Editing a minibinder against a TraR/DksA family regulator

The target, a TraR/DksA family transcriptional regulator from Actinomycetes: MTEQTVEQLLAAERAGTMQQIADLSRDLGGIIDASALVATDDEHDPEGSTIAFERAQVTALLTRARTRLEELDRALERLRTGDYGVCEGCGQPIAAERLAVRPSATMCITCASAVRR

The starting binder, 81 residues long: SAMELIDQARTILIKIVDEKELHPEKAPEFDELRIKGREIAALAKAVRAATNESPESLNAKKREIRKLLKELQAAVAKVSQ

The two are predicted to dock like this:
């Protein structure tokens, strides 16, 4: 895969992530507006759906999308500098299949697992 | 939400690829699970993109996708044992 083709894939993933951030930000604004109109209920919602639960869920998704955007920006910079696809932990190539599902990966799975534990 | 289901499918797909690398002797099993994961992700994206469906129909599809994701996650865990 050429450098230009990888750049195109990363840019497309970045554009999609920016759209997700825009959509989630709009959803969060709507949930906040709705919470201003509804008092918190003392009774359980047996279906597990509440304004507070929905707000927390959208906030978590938004945080994850923003983190992914930052990672994609770093991946594009690494591509420009010639470091893309090289594990920062061990210096070995990152598996192509891993980069296909996680284009922003900076470590192979072995090194990434060691850092978590 | 449909975005939650898309995010869950992405997370499971990453897990499948990583487990395959850690357990190369089980690659065919993980490849089969990855195919299922991509199909579920496509269903979740289709639900998000829907513009002309009743809330009842969309909620039923979300419930089915949630069930499929739970089954896939369990299957991944079993292959990884």
């Amino acid at each position: 895969m050429t450098e230009q083709t990888v750049e195109q894939l990363l840019a497309a993933e970045r554009a999609g992530t920016m759209q997700q951030i825009a959509d989630l930000s709009r959803d969060l604004g709507g949930i906040i507006d709705a919470s201003a109109l509804v008092a918190t209920d003392d009774e359980h919602d047996p279906e597990g759906s509440t304004i507070a639960f929905e707000r927390a869920q959208v906030t978590a998704l938004l945080t994850r999308a923003r983190t992914r955007l930052e990672e994609l920006d770093r991946a594009l910079e690494r591509l420009r500098t010639g470091d893309y696809g090289v594990c920062e932990g061990c210096g070995q190539p990152i598996a192509a299949e891993r980069l296909a599902v996680r284009p922003s990966a900076t470590m192979c799975i072995t090194c990434a697992s060691a850092v978590r534990r | 939400s449909a975005m939650e289901l898309i995010d869950q499918a992405r997370t499971i797909l990453i897990k499948i690829v990583d487990e395959k690398e850690l357990h190369p002797e089980k690659a065919p099993e993980f490849d089969e699970l990855r195919i299922k994961g991509r199909e579920i992700a496509a269903l979740a994206k289709a639900v998000r993109a829907a513009t002309n469906e009743s809330p009842e129909s969309l909620n039923a599809k979300k419930r089915e996708i949630r069930k499929l994701l739970k089954e896939l996650q369990a299957a991944v865990a079993k292959v990884s044992q």

The site is mostly helical. One part includes target Asp23, Leu24, Gln57, Leu61, Arg64 and Arg68, and the other target Glu97, Arg98, Val101, Arg102 and Ile109. The binder's first helix spans both, assisted by its second helix. Below, residues belong to the binder unless marked as the target's.

All structures and outcomes here are computed, not measured. Each step edits the current lead, the best design so far, beginning with the starting binder.

Step 1. What does M3D+L72F do?

Prediction: The modelled interaction gets weaker. Met3, in the first helix, normally rests against target Asp23 and Leu24, while Leu72, in the third, has no steady target contact. The variant cannot be placed reliably. Asp3 may be repelled by target Asp23, but neither edit is tested alone.

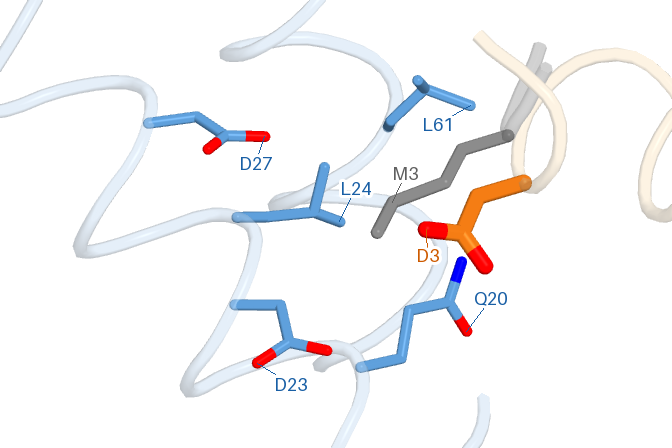
M3D near target Asp23 and Leu24, with the old side chain gray, the new one orange and target residues blue. These views use one predicted model apiece and draw its polar contacts as dashes; the text counts only contacts that most of the models share.

Step 2. How does D18M+R48K fare?

Prediction: Binding is greatly reduced in the model. In the current lead, first-helix Asp18 forms a salt bridge with target Arg98 and touches target Ile109, while second-helix Arg48 pairs with target Asp23. The variant's position is uncertain. Lysine keeps its predecessor's charge and methionine does not, making D18M the likelier cause.

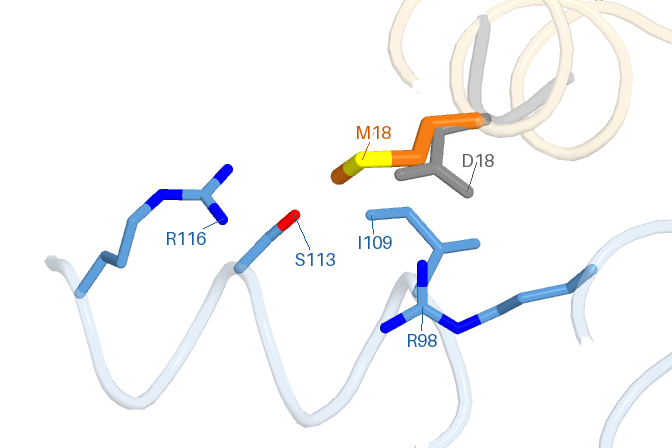
D18M overlaid on the earlier design's pose, near target Arg98 and Ile109.

Step 3. What follows from V17L+D18K?

Prediction: The modelled interaction gets much weaker. First-helix Val17 ordinarily nestles among target Glu97, Arg98 and Val101, but no dependable arrangement emerges now. Leucine may crowd that spot, and Lys18 may repel target Arg98.

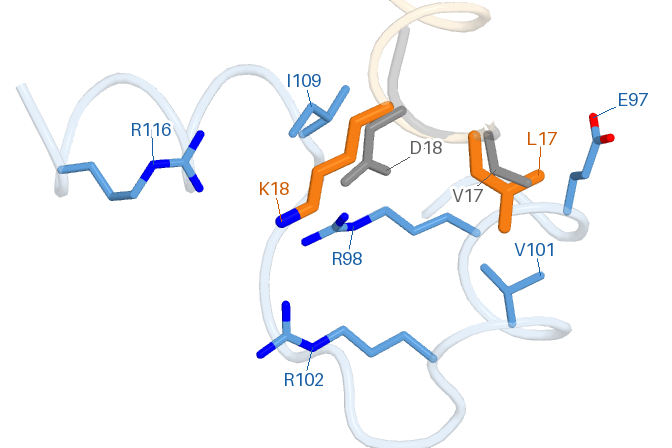
V17L+D18K overlaid on the earlier design's pose, near target Glu97, Arg98 and Val101.

Step 4. What about K20L+D31S?

Prediction: Computed binding is sharply reduced. Target Glu97 normally pairs with first-helix Lys20 and lies near the like charge of second-helix Asp31. Losing the attraction may outweigh relieving the repulsion, though the new complex is too uncertain to tell.

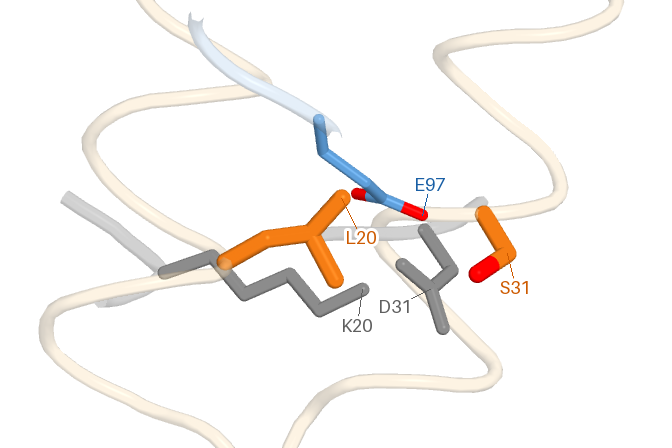
K20L+D31S beside target Glu97.

Step 5. How does E4N+V17I compare?

Prediction: The modelled interaction is far weaker. Glu4, early in the first helix, hydrogen-bonds to target Gln57 in the current lead. Asparagine shortens that reach, and isoleucine adds bulk at position 17. With no trustworthy structure, this step alone cannot separate them.

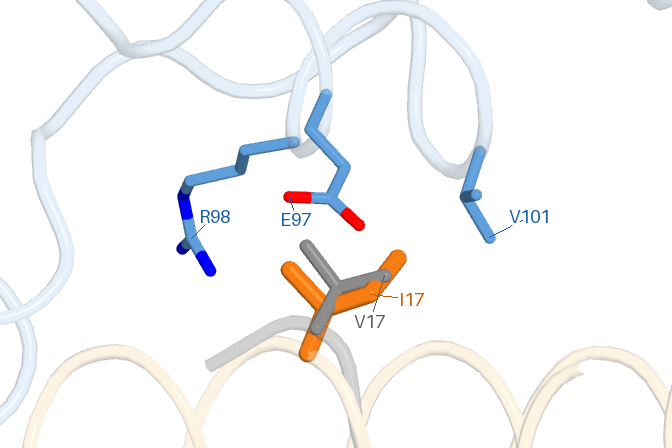
V17I among target Glu97, Arg98 and Val101.

Step 6. What happens with R10D+I14T?

Prediction: Expected binding is reduced. Both positions are in the first helix. Arg10 sits near the like-charged target Arg68, yet Asp10 finds no lasting partner. Ile14 packs against target Val101 and Arg102, which Thr14 only grazes, and Asp7 loses its packing with target Leu61. Poorer packing plausibly explains the decline.

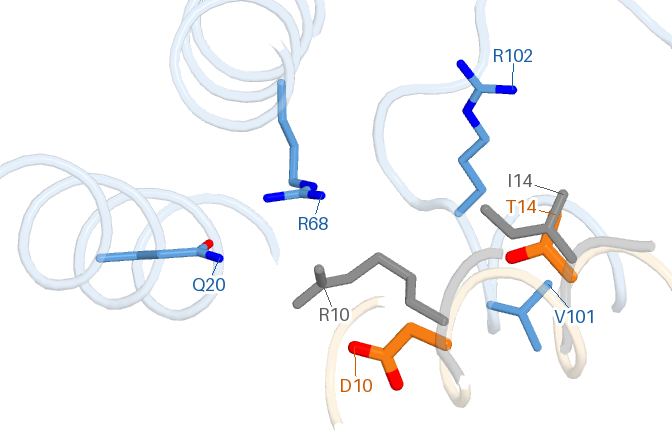
R10D+I14T with target Arg68, Val101 and Arg102.

Step 7. What is the effect of D7G?

Prediction: The modelled interaction weakens greatly. First-helix Asp7 lies against target Leu61 and Arg64, forming a salt bridge with the latter. The variant has no clear placement. Glycine removes the side chain and may also loosen the helix.

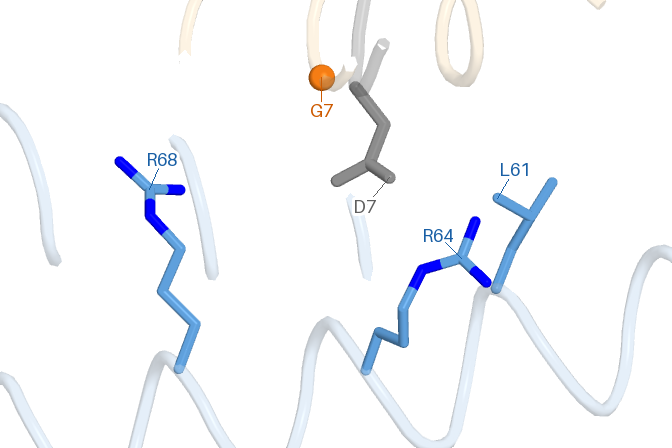
D7G near target Leu61, Arg64 and Arg68.

Step 8. Where does E21W leave the design?

Prediction: Modelled binding is much reduced. Glu21, late in the first helix, leans on target Ile109. Tryptophan may be too bulky here, although its contacts cannot be established.

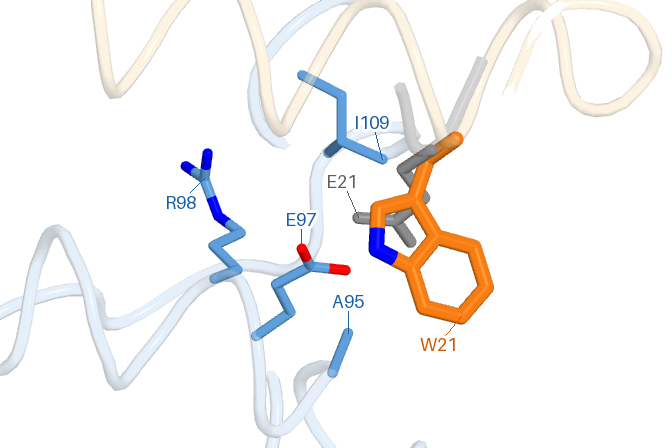
E21W near target Ala95, Arg98 and Ile109.

Step 9. What does E4N do alone?

Prediction: Computed binding is essentially unchanged, and the edit is not kept. Asn4 loses the hydrogen bond and only brushes target Gln57 and Leu61, while Arg10 gains a salt bridge with target Glu13. That hydrogen bond seems dispensable, which points to V17I as the main problem in step 5.

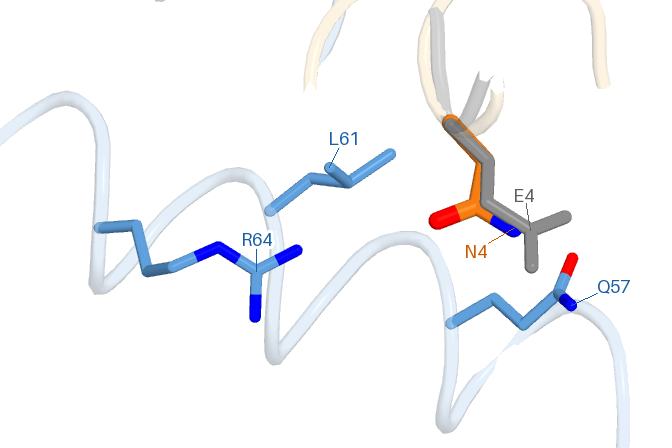
E4N beside target Gln57 and Leu61.

Step 10. How does T11S+K20R turn out?

Prediction: The modelled interaction becomes much weaker. In the current lead, first-helix Thr11 hydrogen-bonds to target Arg64, and Lys20 pairs with target Glu97. The edits preserve a hydroxyl and a positive charge, yet no reliable complex results, suggesting that shape matters at one or both positions.

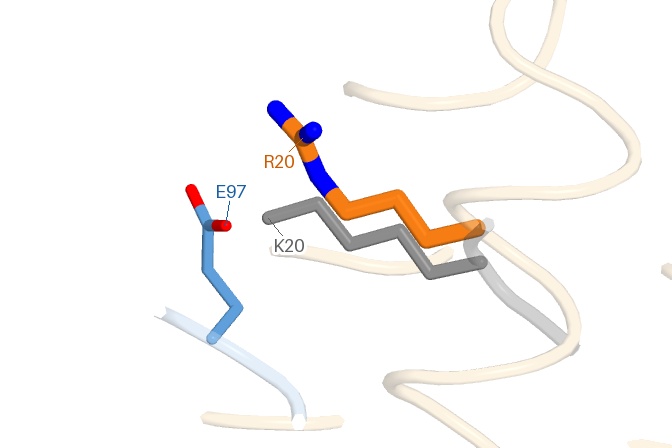
K20R beside target Glu97.

Step 11. What comes of K20H?

Prediction: Expected binding is greatly reduced. The binder's placement becomes uncertain. Histidine is shorter than lysine and mostly neutral, so it probably cannot maintain the salt bridge to target Glu97.

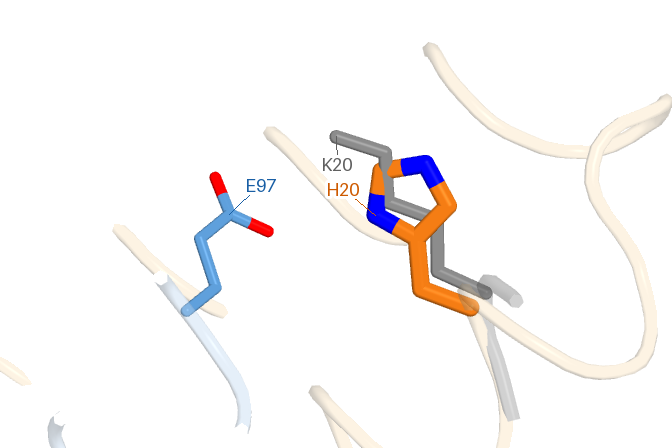
K20H beside target Glu97.

Step 12. How about D7E?

Prediction: Modelled binding stays about the same, so the current lead stands. Glu7 trades Asp7's contacts with target Leu61 and Arg64 for a salt bridge with target Arg68, and Met3 gains contact with target Gln20. Either acid appears to suit this arginine-bearing patch.

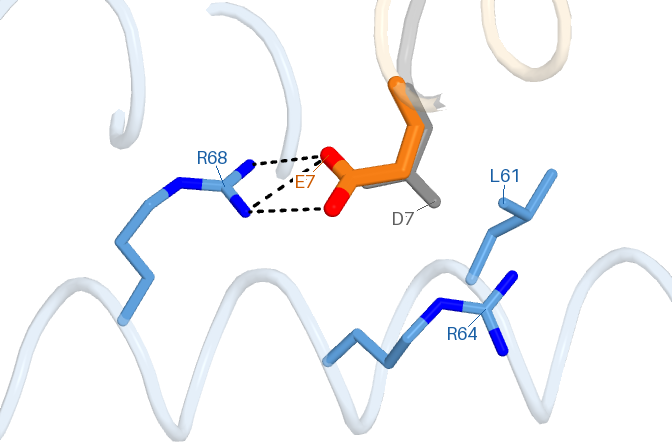
D7E with target Leu61, Arg64 and Arg68.

Step 13. What does E4L+R48H do?

Prediction: The modelled interaction gets stronger, and this variant becomes the current lead. Leu4 packs against target Leu61, replacing Glu4's contact with target Gln57. His48 gives up the salt bridge to target Asp23 and has no steady partner. The hydrophobic contact between leucines is a plausible source of the gain, but neither edit is isolated.

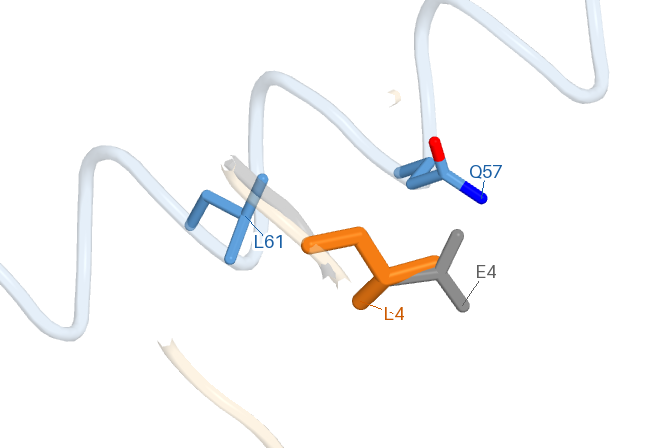
E4L beside target Gln57 and Leu61.

Step 14. What happens when K20T is added?

Prediction: Computed binding is sharply reduced. Thr20 makes no lasting target contact, so the salt bridge to target Glu97 disappears. Asp31 and Arg34 also part from that residue, and Ile14 from target Arg102. Lysine's long, charged side chain may hold this whole region in place.

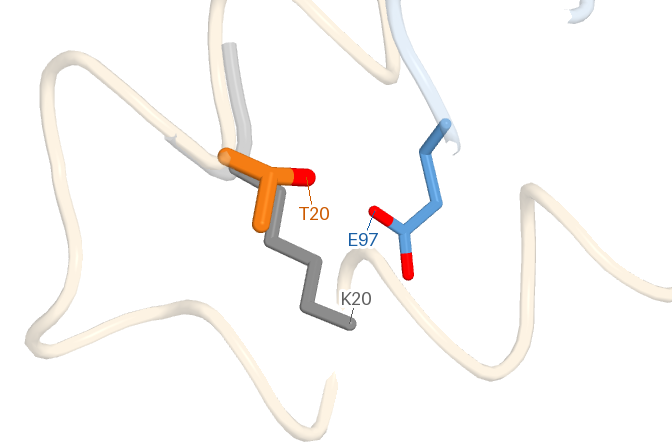
K20T beside target Glu97.

Step 15. How does D18Y fare?

Prediction: The modelled interaction gets far weaker. The variant has no well-defined position on the target. Large, neutral tyrosine cannot reproduce Asp18's salt bridge with target Arg98 and may fit poorly beside target Ile109.

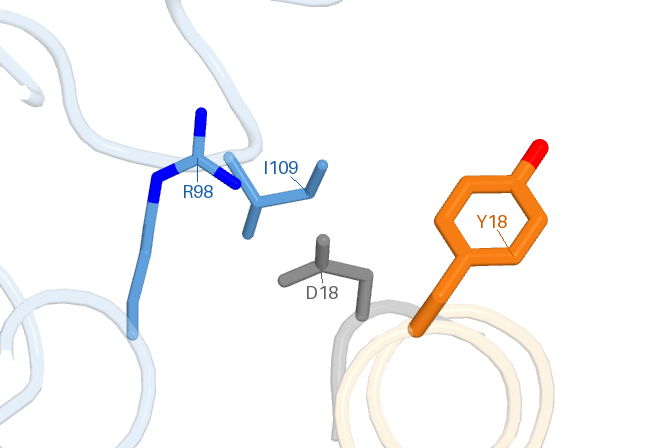
D18Y near target Arg98 and Ile109.

Step 16. What follows from R34I?

Prediction: Modelled binding is improved, and the edit joins the current lead. Second-helix Arg34 forms a salt bridge with target Glu97, whereas Ile34 only skims it, and Val17 loses contact with target Arg98. These contacts do not explain the gain.

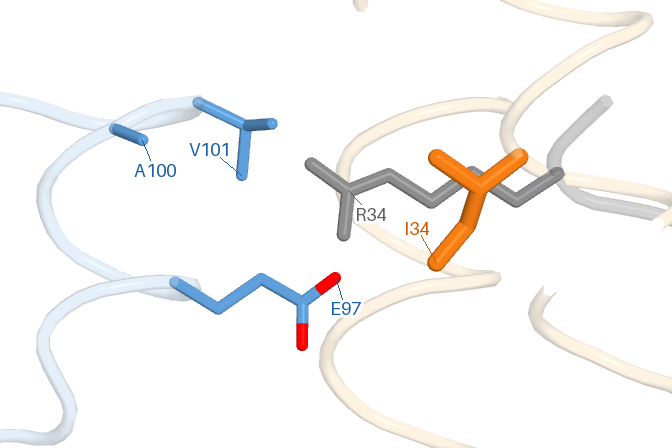
R34I near target Glu97, Ala100 and Val101.

Step 17. What is the effect of L13M+L22F?

Prediction: The modelled interaction weakens greatly. In the first helix, Leu13 sits against target Val101, which Met13 hardly reaches, while Phe22 keeps Leu22's contact with target Ile109. Val17 regains target Arg98, but Asp7 stops packing against target Arg64. The helix may shift, and either edit could be responsible.

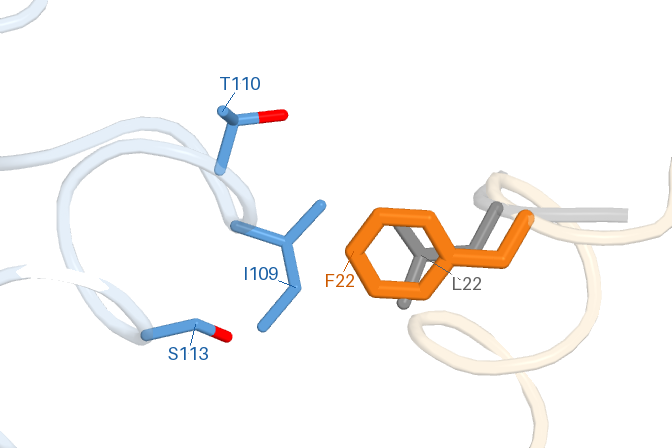
L22F near target Ile109, Thr110 and Ser113.

Step 18. How does L4F+D18T compare?

Prediction: Expected binding is much reduced. Phe4 retains contact with target Leu61 and adds target Gln57, but Thr18 loses target Arg98 and Ile109. Glu21 takes up a salt bridge with target Arg98, apparently without compensating. The other edits at position 18 make D18T the main suspect.

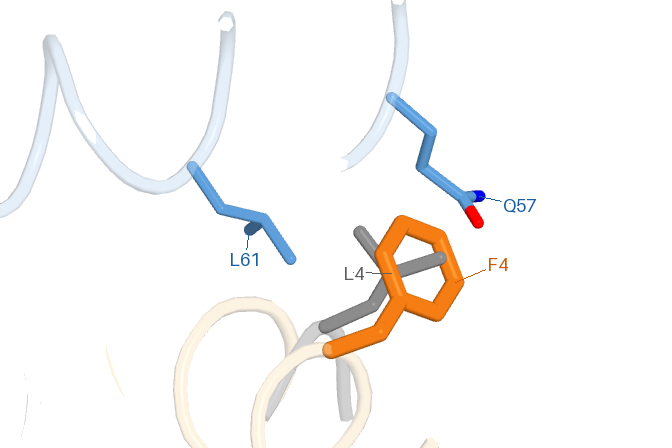
L4F beside target Gln57 and Leu61.

Step 19. What about V17L+E21K?

Prediction: The modelled interaction is far weaker. In the current lead, Val17 touches target Glu97 and Val101, and Glu21 touches target Ile109. The new contacts are unresolved, but leucine may crowd the surface and lysine may repel target Arg98.

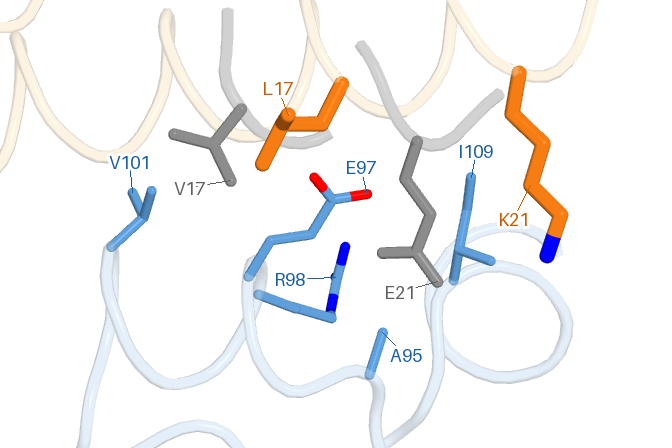
V17L+E21K with target Glu97, Arg98, Val101 and Ile109.

The best design overall carries E4L+R34I+R48H: SAMLLIDQARTILIKIVDEKELHPEKAPEFDELIIKGREIAALAKAVHAATNESPESLNAKKREIRKLLKELQAAVAKVSQ

Its predicted binding is greatly improved over the start, and its interface is modelled with confidence. In this complex, His48 hydrogen-bonds to target Asp23.

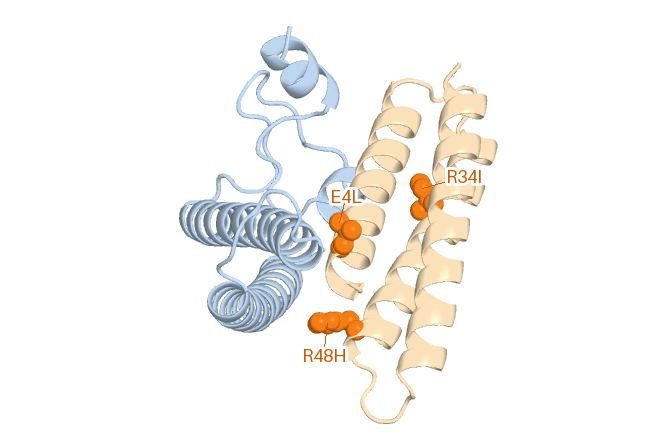
The whole final complex, with the target pale blue, the binder pale orange and side chains that differ from the start as orange spheres.

For this target, the predictions favor a first helix with well-placed charges: an acid at position 7 for target Arg64 or Arg68, Asp18 for target Arg98, and Lys20 for target Glu97. Around these, they favor nonpolar packing, with Met3 on target Leu24, Leu4 on target Leu61, Leu13, Ile14 and a compact Val17 on target Val101, and Leu22 on target Ile109. Support for these nonpolar residues, and for Thr11, comes from paired edits and is less certain.

The second helix's salt bridges appear dispensable, since the favored design has Ile34 and His48 in place of arginines. The predictions argue against glycine at position 7, replacing Asp18 or Lys20, tryptophan at position 21 and, probably, any enlargement of Val17.